The target is a GAF domain-containing protein from Alteromonadaceae, and the binder is an antibody Fv made of a heavy (HC) and a light (LC) variable domain. The structures are computed, and every effect on binding is inferred from how a structure prediction model scores the interface; nothing here is measured.

Target sequence: MEVGIKFPDFPKNETDRLLALYKLDILDTAPEARFDYITKKVKKYFDVSYVLVTIIDKERQWFKSCQGIELSETSRDISFCGHAINYNNIFYVPNALADERFFDNPLVLNEPYVRFYAGVPLIIFGEYAIGTLCLIDDQPRVLSDADLDMLQEFANMVIFEIEQREVERAKHP

Starting design: VH: EVQLVESGGGLIQPGGSLRLSCAASGLDLEFYLMHWVRQAPGKGLEWVSVLINEDIGYYADSVKGRFTISRNNSKNTLYLQMNSLRAEDTAIYYCARLFTTNIASWGQGTLVTVSS VL: DIQMTQSPSSVSASVGDRVTITCRASQGIYDRLAWYQQKPGKAPQLLIYAASNLASGVPPRFSGSGSGTDFTLTITSLQPEDFASYYCQQGKLLRSVTFGGGTKVEIK

Here is the predicted structure of the unmutated complex.
Amino acid sequence: MEVGIKFPDFPKNETDRLLALYKLDILDTAPEARFDYITKKVKKYFDVSYVLVTIIDKERQWFKSCQGIELSETSRDISFCGHAINYNNIFYVPNALADERFFDNPLVLNEPYVRFYAGVPLIIFGEYAIGTLCLIDDQPRVLSDADLDMLQEFANMVIFEIEQREVERAKHP
Amino acid sequence: EVQLVESGGGLIQPGGSLRLSCAASGLDLEFYLMHWVRQAPGKGLEWVSVLINEDIGYYADSVKGRFTISRNNSKNTLYLQMNSLRAEDTAIYYCARLFTTNIASWGQGTLVTVSS
Amino acid sequence: DIQMTQSPSSVSASVGDRVTITCRASQGIYDRLAWYQQKPGKAPQLLIYAASNLASGVPPRFSGSGSGTDFTLTITSLQPEDFASYYCQQGKLLRSVTFGGGTKVEIK
């Protein structure tokens, strides 16, 4: 019985966002070096427990790239990234236990006991936030302005790789 | 404080080769997309190359097949190997961290003159 | 490749003037456009990123606007240190960067 969980709002463009996501044909695909190379560098740079490239589907959060955890997906309703895709900027929770939205979230109360989250929405084609590049830790963390800038730059690399992947797919149907 | 210092430029005859170096301090090149950009005397900026995923370089059509970008992470140094040089390759060559966000870094450049 | 057409190629202006420089992309690049200032004998310096955001330390007399294909750099009250060349750069393509042809702002 889940009570008091704050579910993510849907973006205003949810229907078109999902269409753009599905055109990428990226869900349920095998890991790719172009994303894993980035998530490995990100984990090395920030030294956090988990680094993920997440995709927010209609009802699930699916993981295109994972460092530090071996999961393929979760429910969208309990995800931090489901909230993050509603922002244009980094979604940053330095301590989930101190956050009104998340203190009673299942991922905070149970394994992996999330305490820190920072997620950058992956806004493709300049319009559609299909998921995030995110940092997760089981301890609270504070990021400097330089850290936030660097996380955004890594996210831009992920965005560019997604868009280049689509260009390559269009050439080789 | 970020510093990028290019070296290895000079006077060379057409058909010759040079290797440019860009030594970095204040940032670790491993984590950044690094570019070469050139500027012929009195002319505009021309993109030359980018190093992607440490093993993969991309090049402007004007230099493709003649130039090779690479990096040595332990020396924190970016390279541009330039072969089969032509007069039109005469330019100041900059190494650069180019951004779509809020920070870009440029070296001061090294002059390459390709002349008989 | 994405062509960047920048105009005018030069502007002759006085201190205090308003200067407008335009850049047009051959295809949509969203807001992924940067503006650089370059003084003679110096490397370029970032002025504007993501079409409209001032880089750190850039005076507020500089502003950028636009999205899609049409972009504008505006200097609202030209100062002596603003006499320089200005370049736009598209940032949509990771593997193929292009610059506008440049605009030289000269003292009248």

Residues are numbered sequentially along each chain. The starting design sits mainly on helical surface of the target. At one end, HC Glu30 and HC Glu54 form salt bridges with the target's Lys44 and Lys41, while HC Phe31 packs on Lys44, Tyr45 and Phe154. HC Arg71 lies uncomfortably near Lys41, like charge against like. In the middle, HC Tyr32 covers the target's Met150, HC Leu33 covers Met157, HC Phe99 rests on Glu153 and HC Thr100 hydrogen-bonds to Asn156. At the other end, LC Tyr30 packs on Phe125 and Gly126, LC Leu94 and LC Arg32 pack on Phe160, and LC Arg32 and LC Arg95 pair with Glu163 and Glu161. This design is the first template; a variant replaces it only if it is predicted to bind better.

## Trial 1: HC Phe31→Tyr and LC Tyr30→Met

The first substitution adds a hydroxyl to the ring that packs on the target's Lys44, Tyr45 and Phe154. The second replaces the ring on Phe125 and Gly126 with a flexible, unbranched side chain. The pair is worth a look, because it is predicted to impair binding severely, and the template stays. The model finds no reliable placement for the variant. Loss of the light-chain ring may contribute, but the two effects cannot be separated.

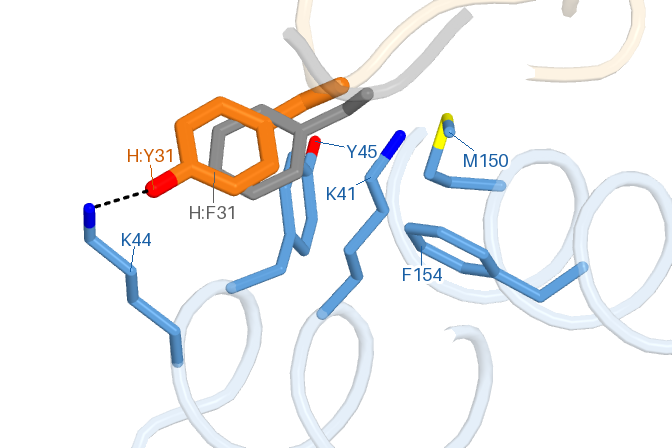
HC Phe31→Tyr, with the old side chain in gray, the new one in orange and the target's Lys41, Lys44, Tyr45, Met150 and Phe154 in blue. Only one of the repeated predictions is pictured each time, with dashes for its possible hydrogen bonds; the text counts only contacts that most of the models share.

## Trial 2: HC Phe31→Leu and HC Thr100→Val

Leucine replaces the ring on the target's Lys44, Tyr45 and Phe154, and valine replaces the threonine that hydrogen-bonds to Asn156. With both substitutions, the binder is predicted to bind the target much less tightly, so the template is kept. No dependable docked arrangement emerges, leaving no new contacts to read. Leucine is greasy but not aromatic, which may weaken the packing; the valine could equally be at fault.

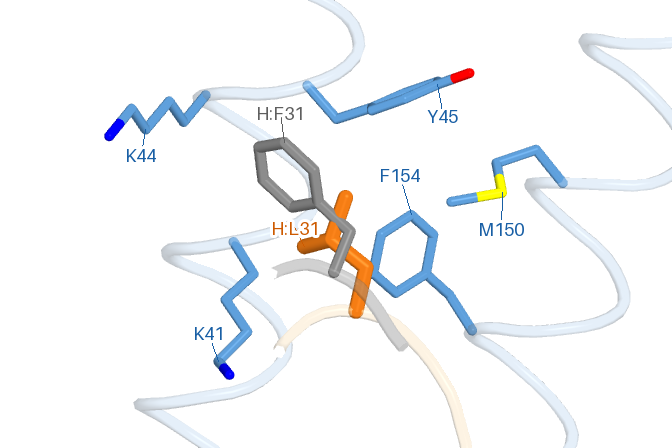
HC Phe31→Leu beside the target's Lys41, Lys44, Tyr45, Met150 and Phe154.

## Trial 3: HC Phe31→Trp and HC Thr100→Glu

The same two positions change again: a larger aromatic side chain faces Lys44, Tyr45 and Phe154, and an acid replaces the threonine bonded to the target's Asn156. Where these substitutions are made, the binder's predicted affinity slips a long way, and the template is unchanged. The model again cannot place the binder with confidence. Tryptophan's extra bulk or glutamate's negative charge may be poorly tolerated; the trial does not say which.

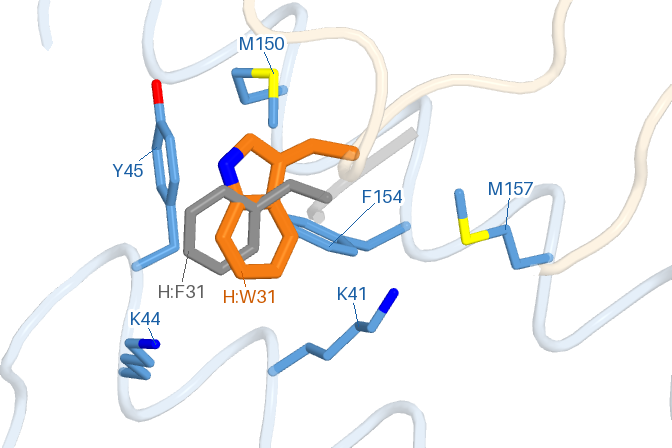
HC Phe31→Trp beside the target's Lys41, Lys44, Tyr45, Met150, Phe154 and Met157.

## Trial 4: HC Phe31→Asp and HC Tyr32→Val

Two neighboring rings are replaced here, the one on the target's Lys44, Tyr45 and Phe154 and the one on Met150. What happens to predicted binding is that it goes down, by a wide margin, and the template stands. The binding arrangement is too uncertain to yield contacts. Aspartate might have been expected to suit the lysines, but the loss of two aromatic surfaces probably outweighs any such benefit.

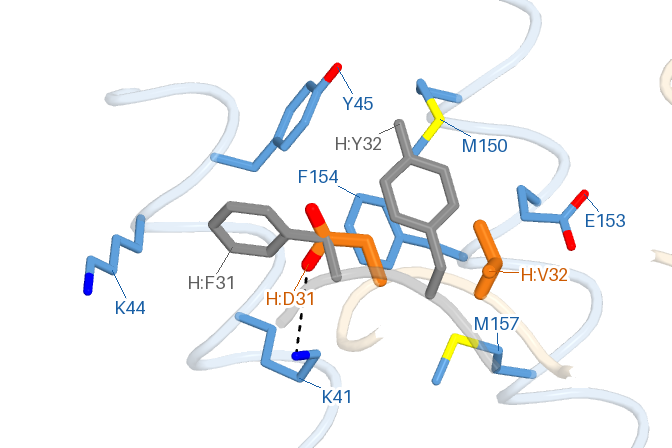
HC Phe31→Asp and HC Tyr32→Val beside the target's Lys41, Lys44, Tyr45, Met150, Glu153, Phe154 and Met157.

## Trial 5: LC Arg32→Ser and LC Leu94→Glu

Attention moves to the light chain. LC Arg32 packs on the target's Phe160 and pairs with Glu163; LC Leu94 also packs on Phe160. With serine and glutamate in their places, the model expects the binder to bind the target far less avidly, and the template remains. It offers no trustworthy pose. The likely reason is charge: the pair removes a positive group and adds a negative one near an acidic stretch of the target.

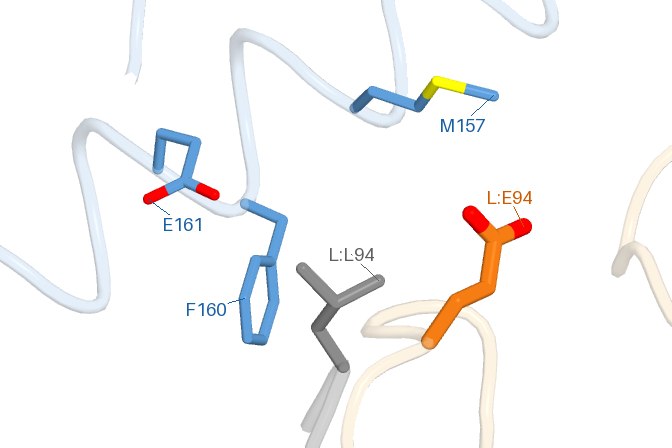
LC Leu94→Glu beside the target's Met157, Phe160 and Glu161.

## Trial 6: HC Thr101→Val and LC Arg32→Asn

HC Thr101 only grazes the target's Gln152 and Glu153, whereas LC Arg32 holds Phe160 and Glu163. This pair is worth a look, because it is predicted to impair binding heavily; the template is retained. The variant's position on the target is unresolved. Asparagine is polar but uncharged, so it cannot replace the salt bridge to Glu163, a plausible though unisolated cause.

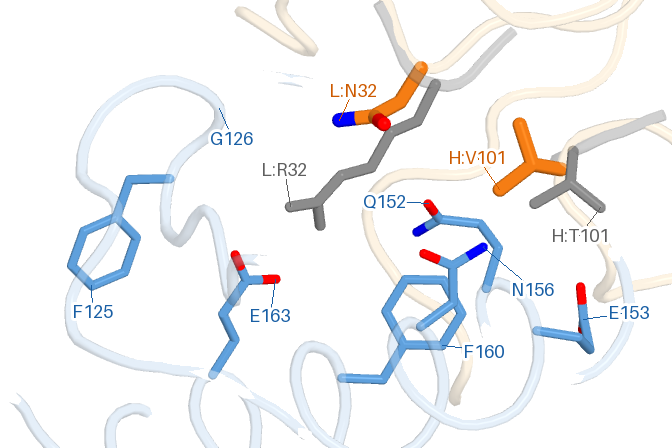
LC Arg32→Asn and HC Thr101→Val, laid onto the template's pose, with the target's Phe125, Gly126, Gln152, Glu153, Asn156, Phe160 and Glu163.

## Trial 7: HC Glu54→Asp and HC Thr100→Ile

HC Glu54 forms a salt bridge with the target's Lys41, and aspartate keeps the charge on a shorter side chain. At HC Thr100, isoleucine gives up the hydroxyl that bonds to Asn156. With both substitutions, the binder is predicted to bind the target more tightly, and this variant becomes the template. Asp54 still pairs with Lys41. Ile100 packs on Glu153 and Asn156, and its backbone hydrogen-bonds to Asn156. HC Arg97 gains a salt bridge with Glu153, which may account for part of the improvement.

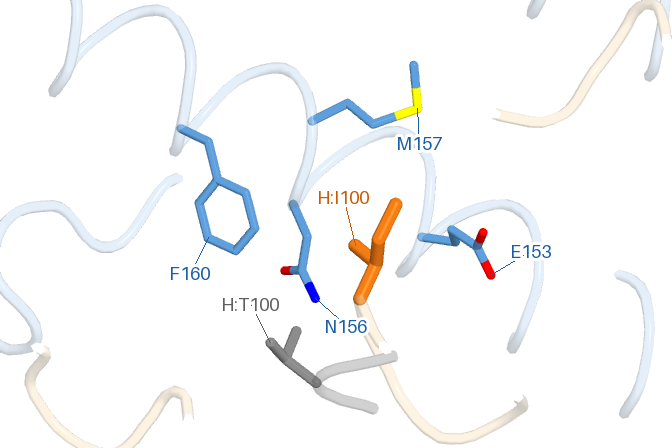
HC Thr100→Ile beside the target's Glu153, Asn156, Met157 and Phe160.

## Trial 8: HC Phe31→His and HC Arg97→Gly

In the new template, HC Phe31 packs on the target's Lys44 and Tyr45, and HC Arg97 pairs with Glu153. Histidine and glycine replace them. Where these substitutions are made, predicted affinity drops steeply, and the template holds. The model does not commit to a binding arrangement. Glycine has no side chain with which to pair with Glu153, and histidine is a smaller, more polar ring; either could contribute.

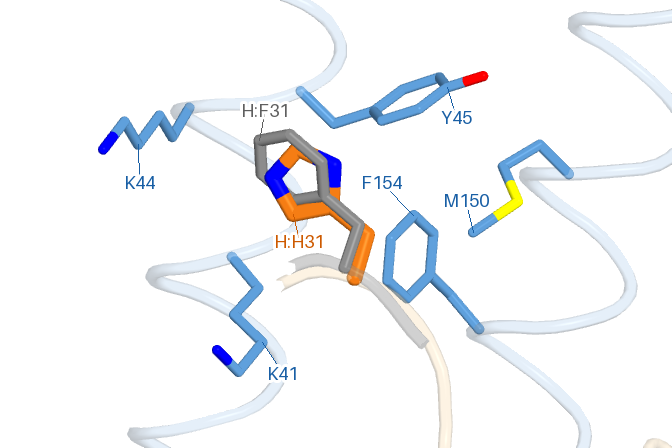
HC Phe31→His, laid onto the template's pose, with the target's Lys41, Lys44, Tyr45, Met150 and Phe154.

## Trial 9: HC Leu33→Asn and HC Ile100→Thr

HC Leu33 packs on the target's Met157, and asparagine makes that position polar. HC Ile100, which packs on Glu153 and Asn156, returns to the original threonine. What happens to predicted binding is that it goes up, and the variant becomes the template. Asn33 now only skims Met157, and HC Ile52 loses its packing on Tyr37. Thr100, however, hydrogen-bonds to Glu153 through its backbone and to Glu153 and Asn156 through its side chain. These polar contacts probably help, though the role of Asn33 is not isolated.

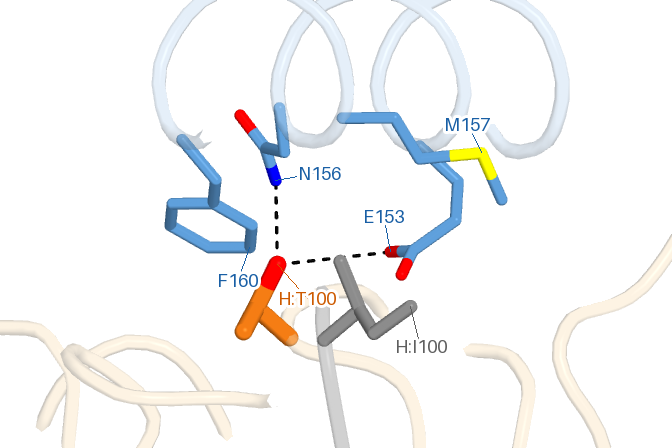
HC Ile100→Thr beside the target's Glu153, Asn156, Met157 and Phe160.

## Trial 10: HC Phe31→Leu and LC Tyr30→Phe

HC Phe31 now packs on the target's Lys41, Lys44 and Tyr45, and leucine is tried there again. LC Tyr30, on Phe125 and Gly126, loses only its hydroxyl. With both substitutions, the binder may well bind the target much less avidly, according to the model, and the template stays. No settled pose is available. Because phenylalanine preserves the light-chain ring, the loss of aromatic surface at HC 31 is a reasonable suspect, but not a proven one.

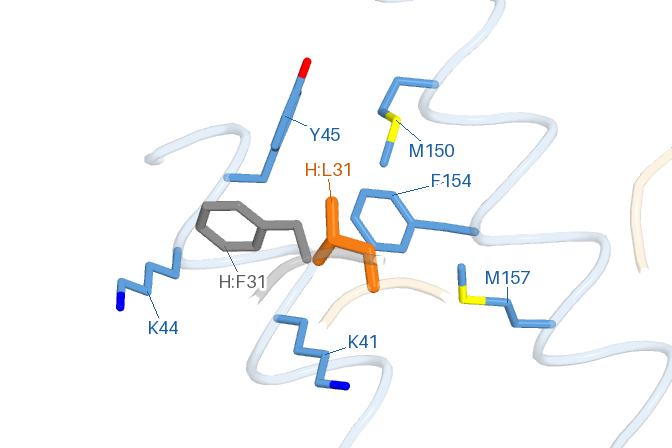
HC Phe31→Leu beside the target's Lys41, Lys44, Tyr45, Met150, Phe154 and Met157.

## Trial 11: HC Ile103→Lys and LC Arg32→His

HC Ile103 packs on the target's Asp149 and Met150; LC Arg32 packs on Phe160 and pairs with Glu163. The pair is worth a look, because it is predicted to leave binding essentially unmoved, and the template is not replaced. Lys103 forms a salt bridge with Asp149. His32 packs on Phe160 and Glu163 and hydrogen-bonds to Glu163, while LC Tyr30 loses its contact with Gly126. The new polar contacts may simply offset what is lost.

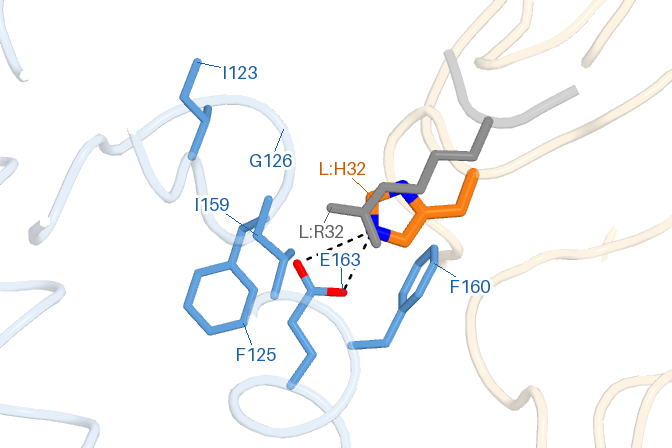
LC Arg32→His beside the target's Ile123, Phe125, Gly126, Ile159, Phe160 and Glu163.

## Trial 12: LC Tyr30→Gln and LC Gly91→Val

LC Tyr30 packs on the target's Phe125 and Gly126, and LC Gly91 just reaches Phe160. Glutamine and valine replace them. With this pair, the binder is predicted to bind the target less tightly, and the template is kept. Gln30 still packs on both residues, Val91 has no lasting contact, and LC Leu94 gains packing on Met157. The contacts do not explain the decline, although glutamine's lack of an aromatic ring may be relevant.

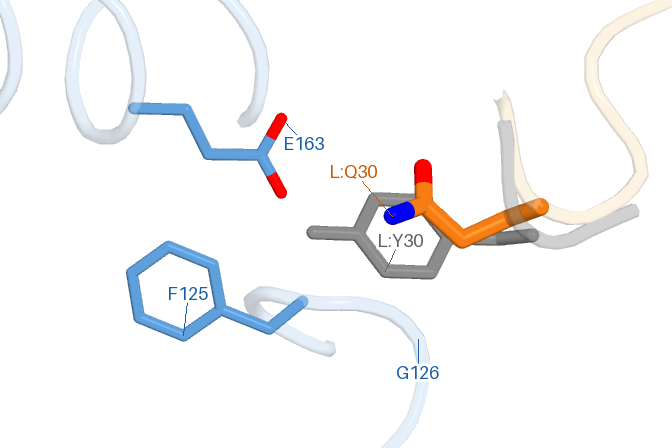
LC Tyr30→Gln beside the target's Phe125, Gly126 and Glu163.

## Trial 13: HC Phe99→Leu and LC Leu93→Asn

HC Phe99 packs on the target's Met150 and Glu153, while LC Leu93 has no lasting contact. Leucine and asparagine take their places. Where these substitutions are made, the binder's predicted affinity climbs, and the variant becomes the template. Leu99 keeps Glu153 but gives up Met150, Asn93 lightly brushes Phe160, and LC Leu94 now also packs on Met157. That added packing may help, but the contacts do not fully account for the gain.

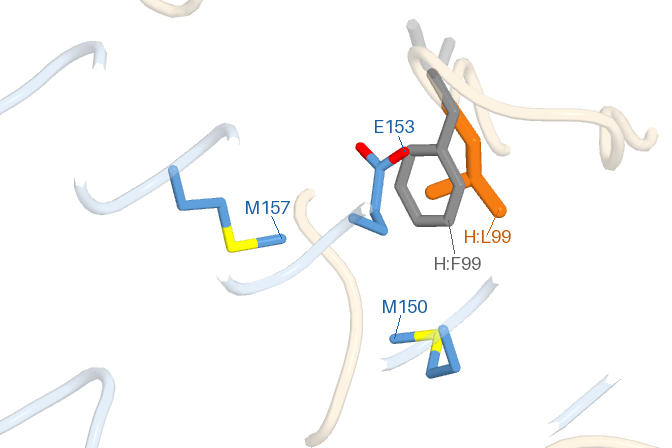
HC Phe99→Leu beside the target's Met150, Glu153 and Met157.

## Trial 14: HC Phe31→Gln and LC Tyr30→Ala

Both ends of the interface change: the ring on the target's Lys41, Lys44 and Tyr45 becomes a polar chain, and the ring on Phe125 and Gly126 becomes a methyl group. What happens to predicted binding is that it goes down, and by a large amount; the template stays. The model cannot fix the binder's position. Losing an aromatic side chain at each end is the likely problem, with the shares unknown.

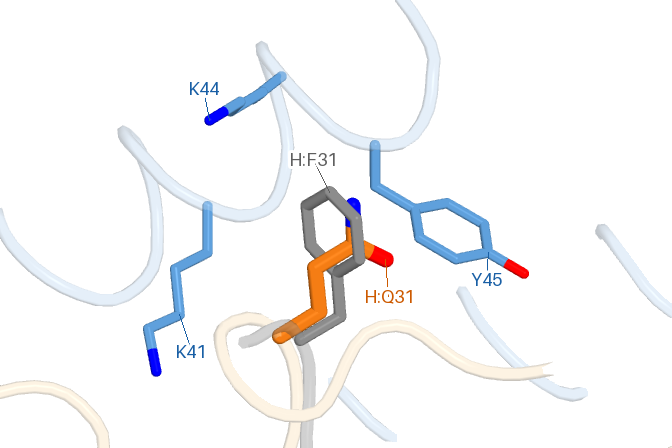
HC Phe31→Gln, laid onto the template's pose, with the target's Lys41, Lys44 and Tyr45.

## Trial 15: HC Asn53→Met and LC Leu94→Val

HC Asn53 packs on the target's Tyr37, and LC Leu94 packs on Met157 and Phe160. With methionine and valine, the binder may well bind the target about as before, by the model's estimate, and the template is unchanged. Met53 spreads over Tyr37, Lys41, Phe154 and Met157, and Val94 keeps both of its partners. HC Asn102 also gains a hydrogen bond to Asp149. The loss of the salt bridge between LC Arg32 and Glu163 may cancel these gains.

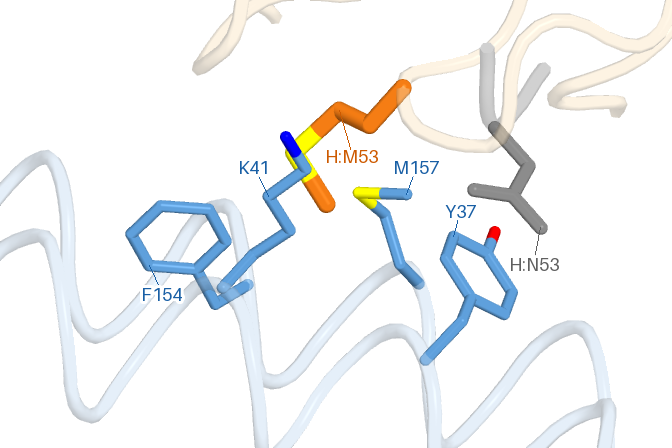
HC Asn53→Met beside the target's Tyr37, Lys41, Phe154 and Met157.

## Trial 16: HC Asp54→Thr and HC Thr100→His

By now HC Asp54 scarcely meets the target's Lys41, but HC Thr100 hydrogen-bonds to Glu153 and Asn156. The pair is worth a look, because it is predicted to impair binding greatly, and the template remains. Thr54 packs on Tyr37, yet His100 merely touches Asn156. Also gone are the HC Thr101 backbone bond to Glu153 and the salt bridge between LC Arg95 and Glu168. This broad loss of polar contacts probably underlies the decline.

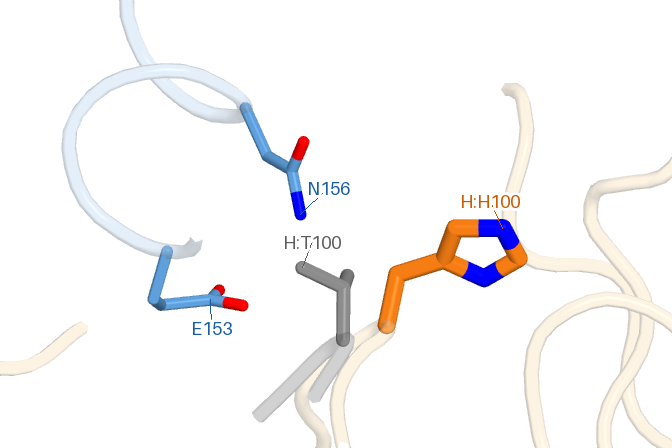
HC Thr100→His beside the target's Glu153 and Asn156.

## Trial 17: HC Tyr32→Phe and LC Lys92→Ile

HC Tyr32 packs on the target's Met150, and LC Lys92 slightly touches Phe160. Both replacements are more hydrophobic. With them, the binder is predicted to bind the target far less tightly, and the template stands. The binder shifts on the surface. Phe32 packs on Met150, Glu153 and Met157, and Ile92 on Phe125 and Glu163, but HC Thr100 loses its hydrogen bonds to Glu153 and Asn156. The added greasy contact apparently does not compensate for them.

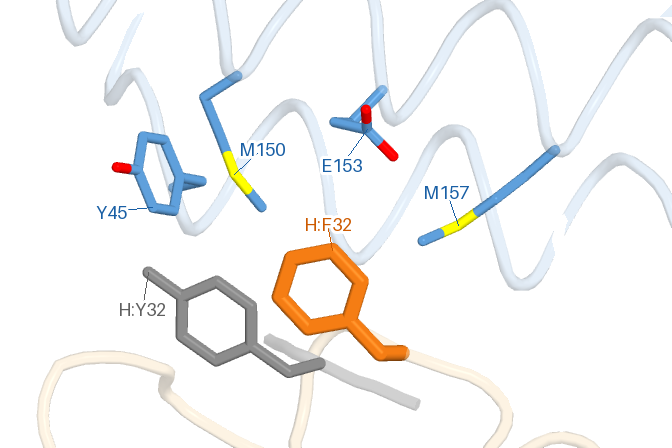
HC Tyr32→Phe beside the target's Tyr45, Met150, Glu153 and Met157.

## The final design

The overall best is the variant from Trial 13, predicted to bind far better than the starting design. It carries HC Leu33→Asn, HC Glu54→Asp, HC Phe99→Leu and LC Leu93→Asn, with the original threonine at HC 100.

Final design: VH: EVQLVESGGGLIQPGGSLRLSCAASGLDLEFYNMHWVRQAPGKGLEWVSVLINDDIGYYADSVKGRFTISRNNSKNTLYLQMNSLRAEDTAIYYCARLLTTNIASWGQGTLVTVSS VL: DIQMTQSPSSVSASVGDRVTITCRASQGIYDRLAWYQQKPGKAPQLLIYAASNLASGVPPRFSGSGSGTDFTLTITSLQPEDFASYYCQQGKNLRSVTFGGGTKVEIK

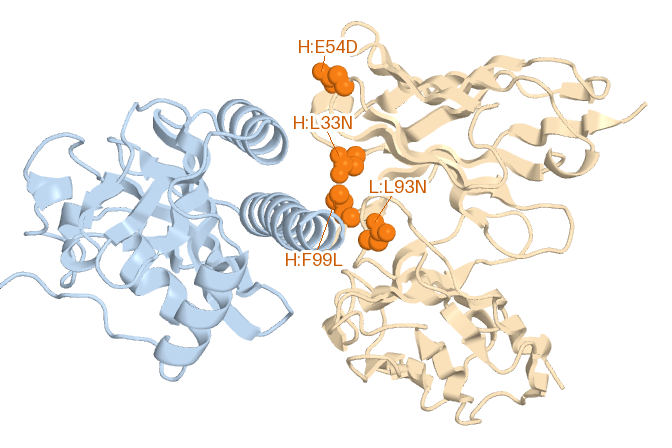
The whole final complex, with the target in pale blue, the binder in pale orange and the side chains that differ from the start as orange spheres.

## What this target wants from a binder

The predictions favor phenylalanine at HC 31, against the target's Lys41, Lys44 and Tyr45. Tyrosine, tryptophan, leucine, aspartate, histidine and glutamine all accompany large losses there, though always with a second substitution. Tyrosine at HC 32, over Met150, is likewise best left alone.

At HC 100, threonine suits Glu153 and Asn156 in the final setting. Isoleucine also appears in an improved variant, so the hydroxyl is not strictly essential; valine, glutamate and histidine appear only in losing pairs. Leucine at HC 99, asparagine at HC 33 and aspartate at HC 54 belong to improved pairs, but their separate contributions are unknown.

On the light chain, the predictions favor tyrosine at 30, against Phe125 and Gly126, and a side chain at 32 that can engage Glu163. Arginine does this and histidine appears tolerated, while serine and asparagine accompany large losses. Position 94 needs a greasy side chain for Met157 and Phe160: leucine or valine, not glutamate. LC Arg95, which is never varied, pairs with Glu161 and Glu168.

In general, the predictions favor acidic groups near Lys41 and Lys44, basic groups near the target's glutamates, and compact hydrophobic packing between them. They advise against giving up the polar contacts to Glu153 and Asn156 for extra greasy surface.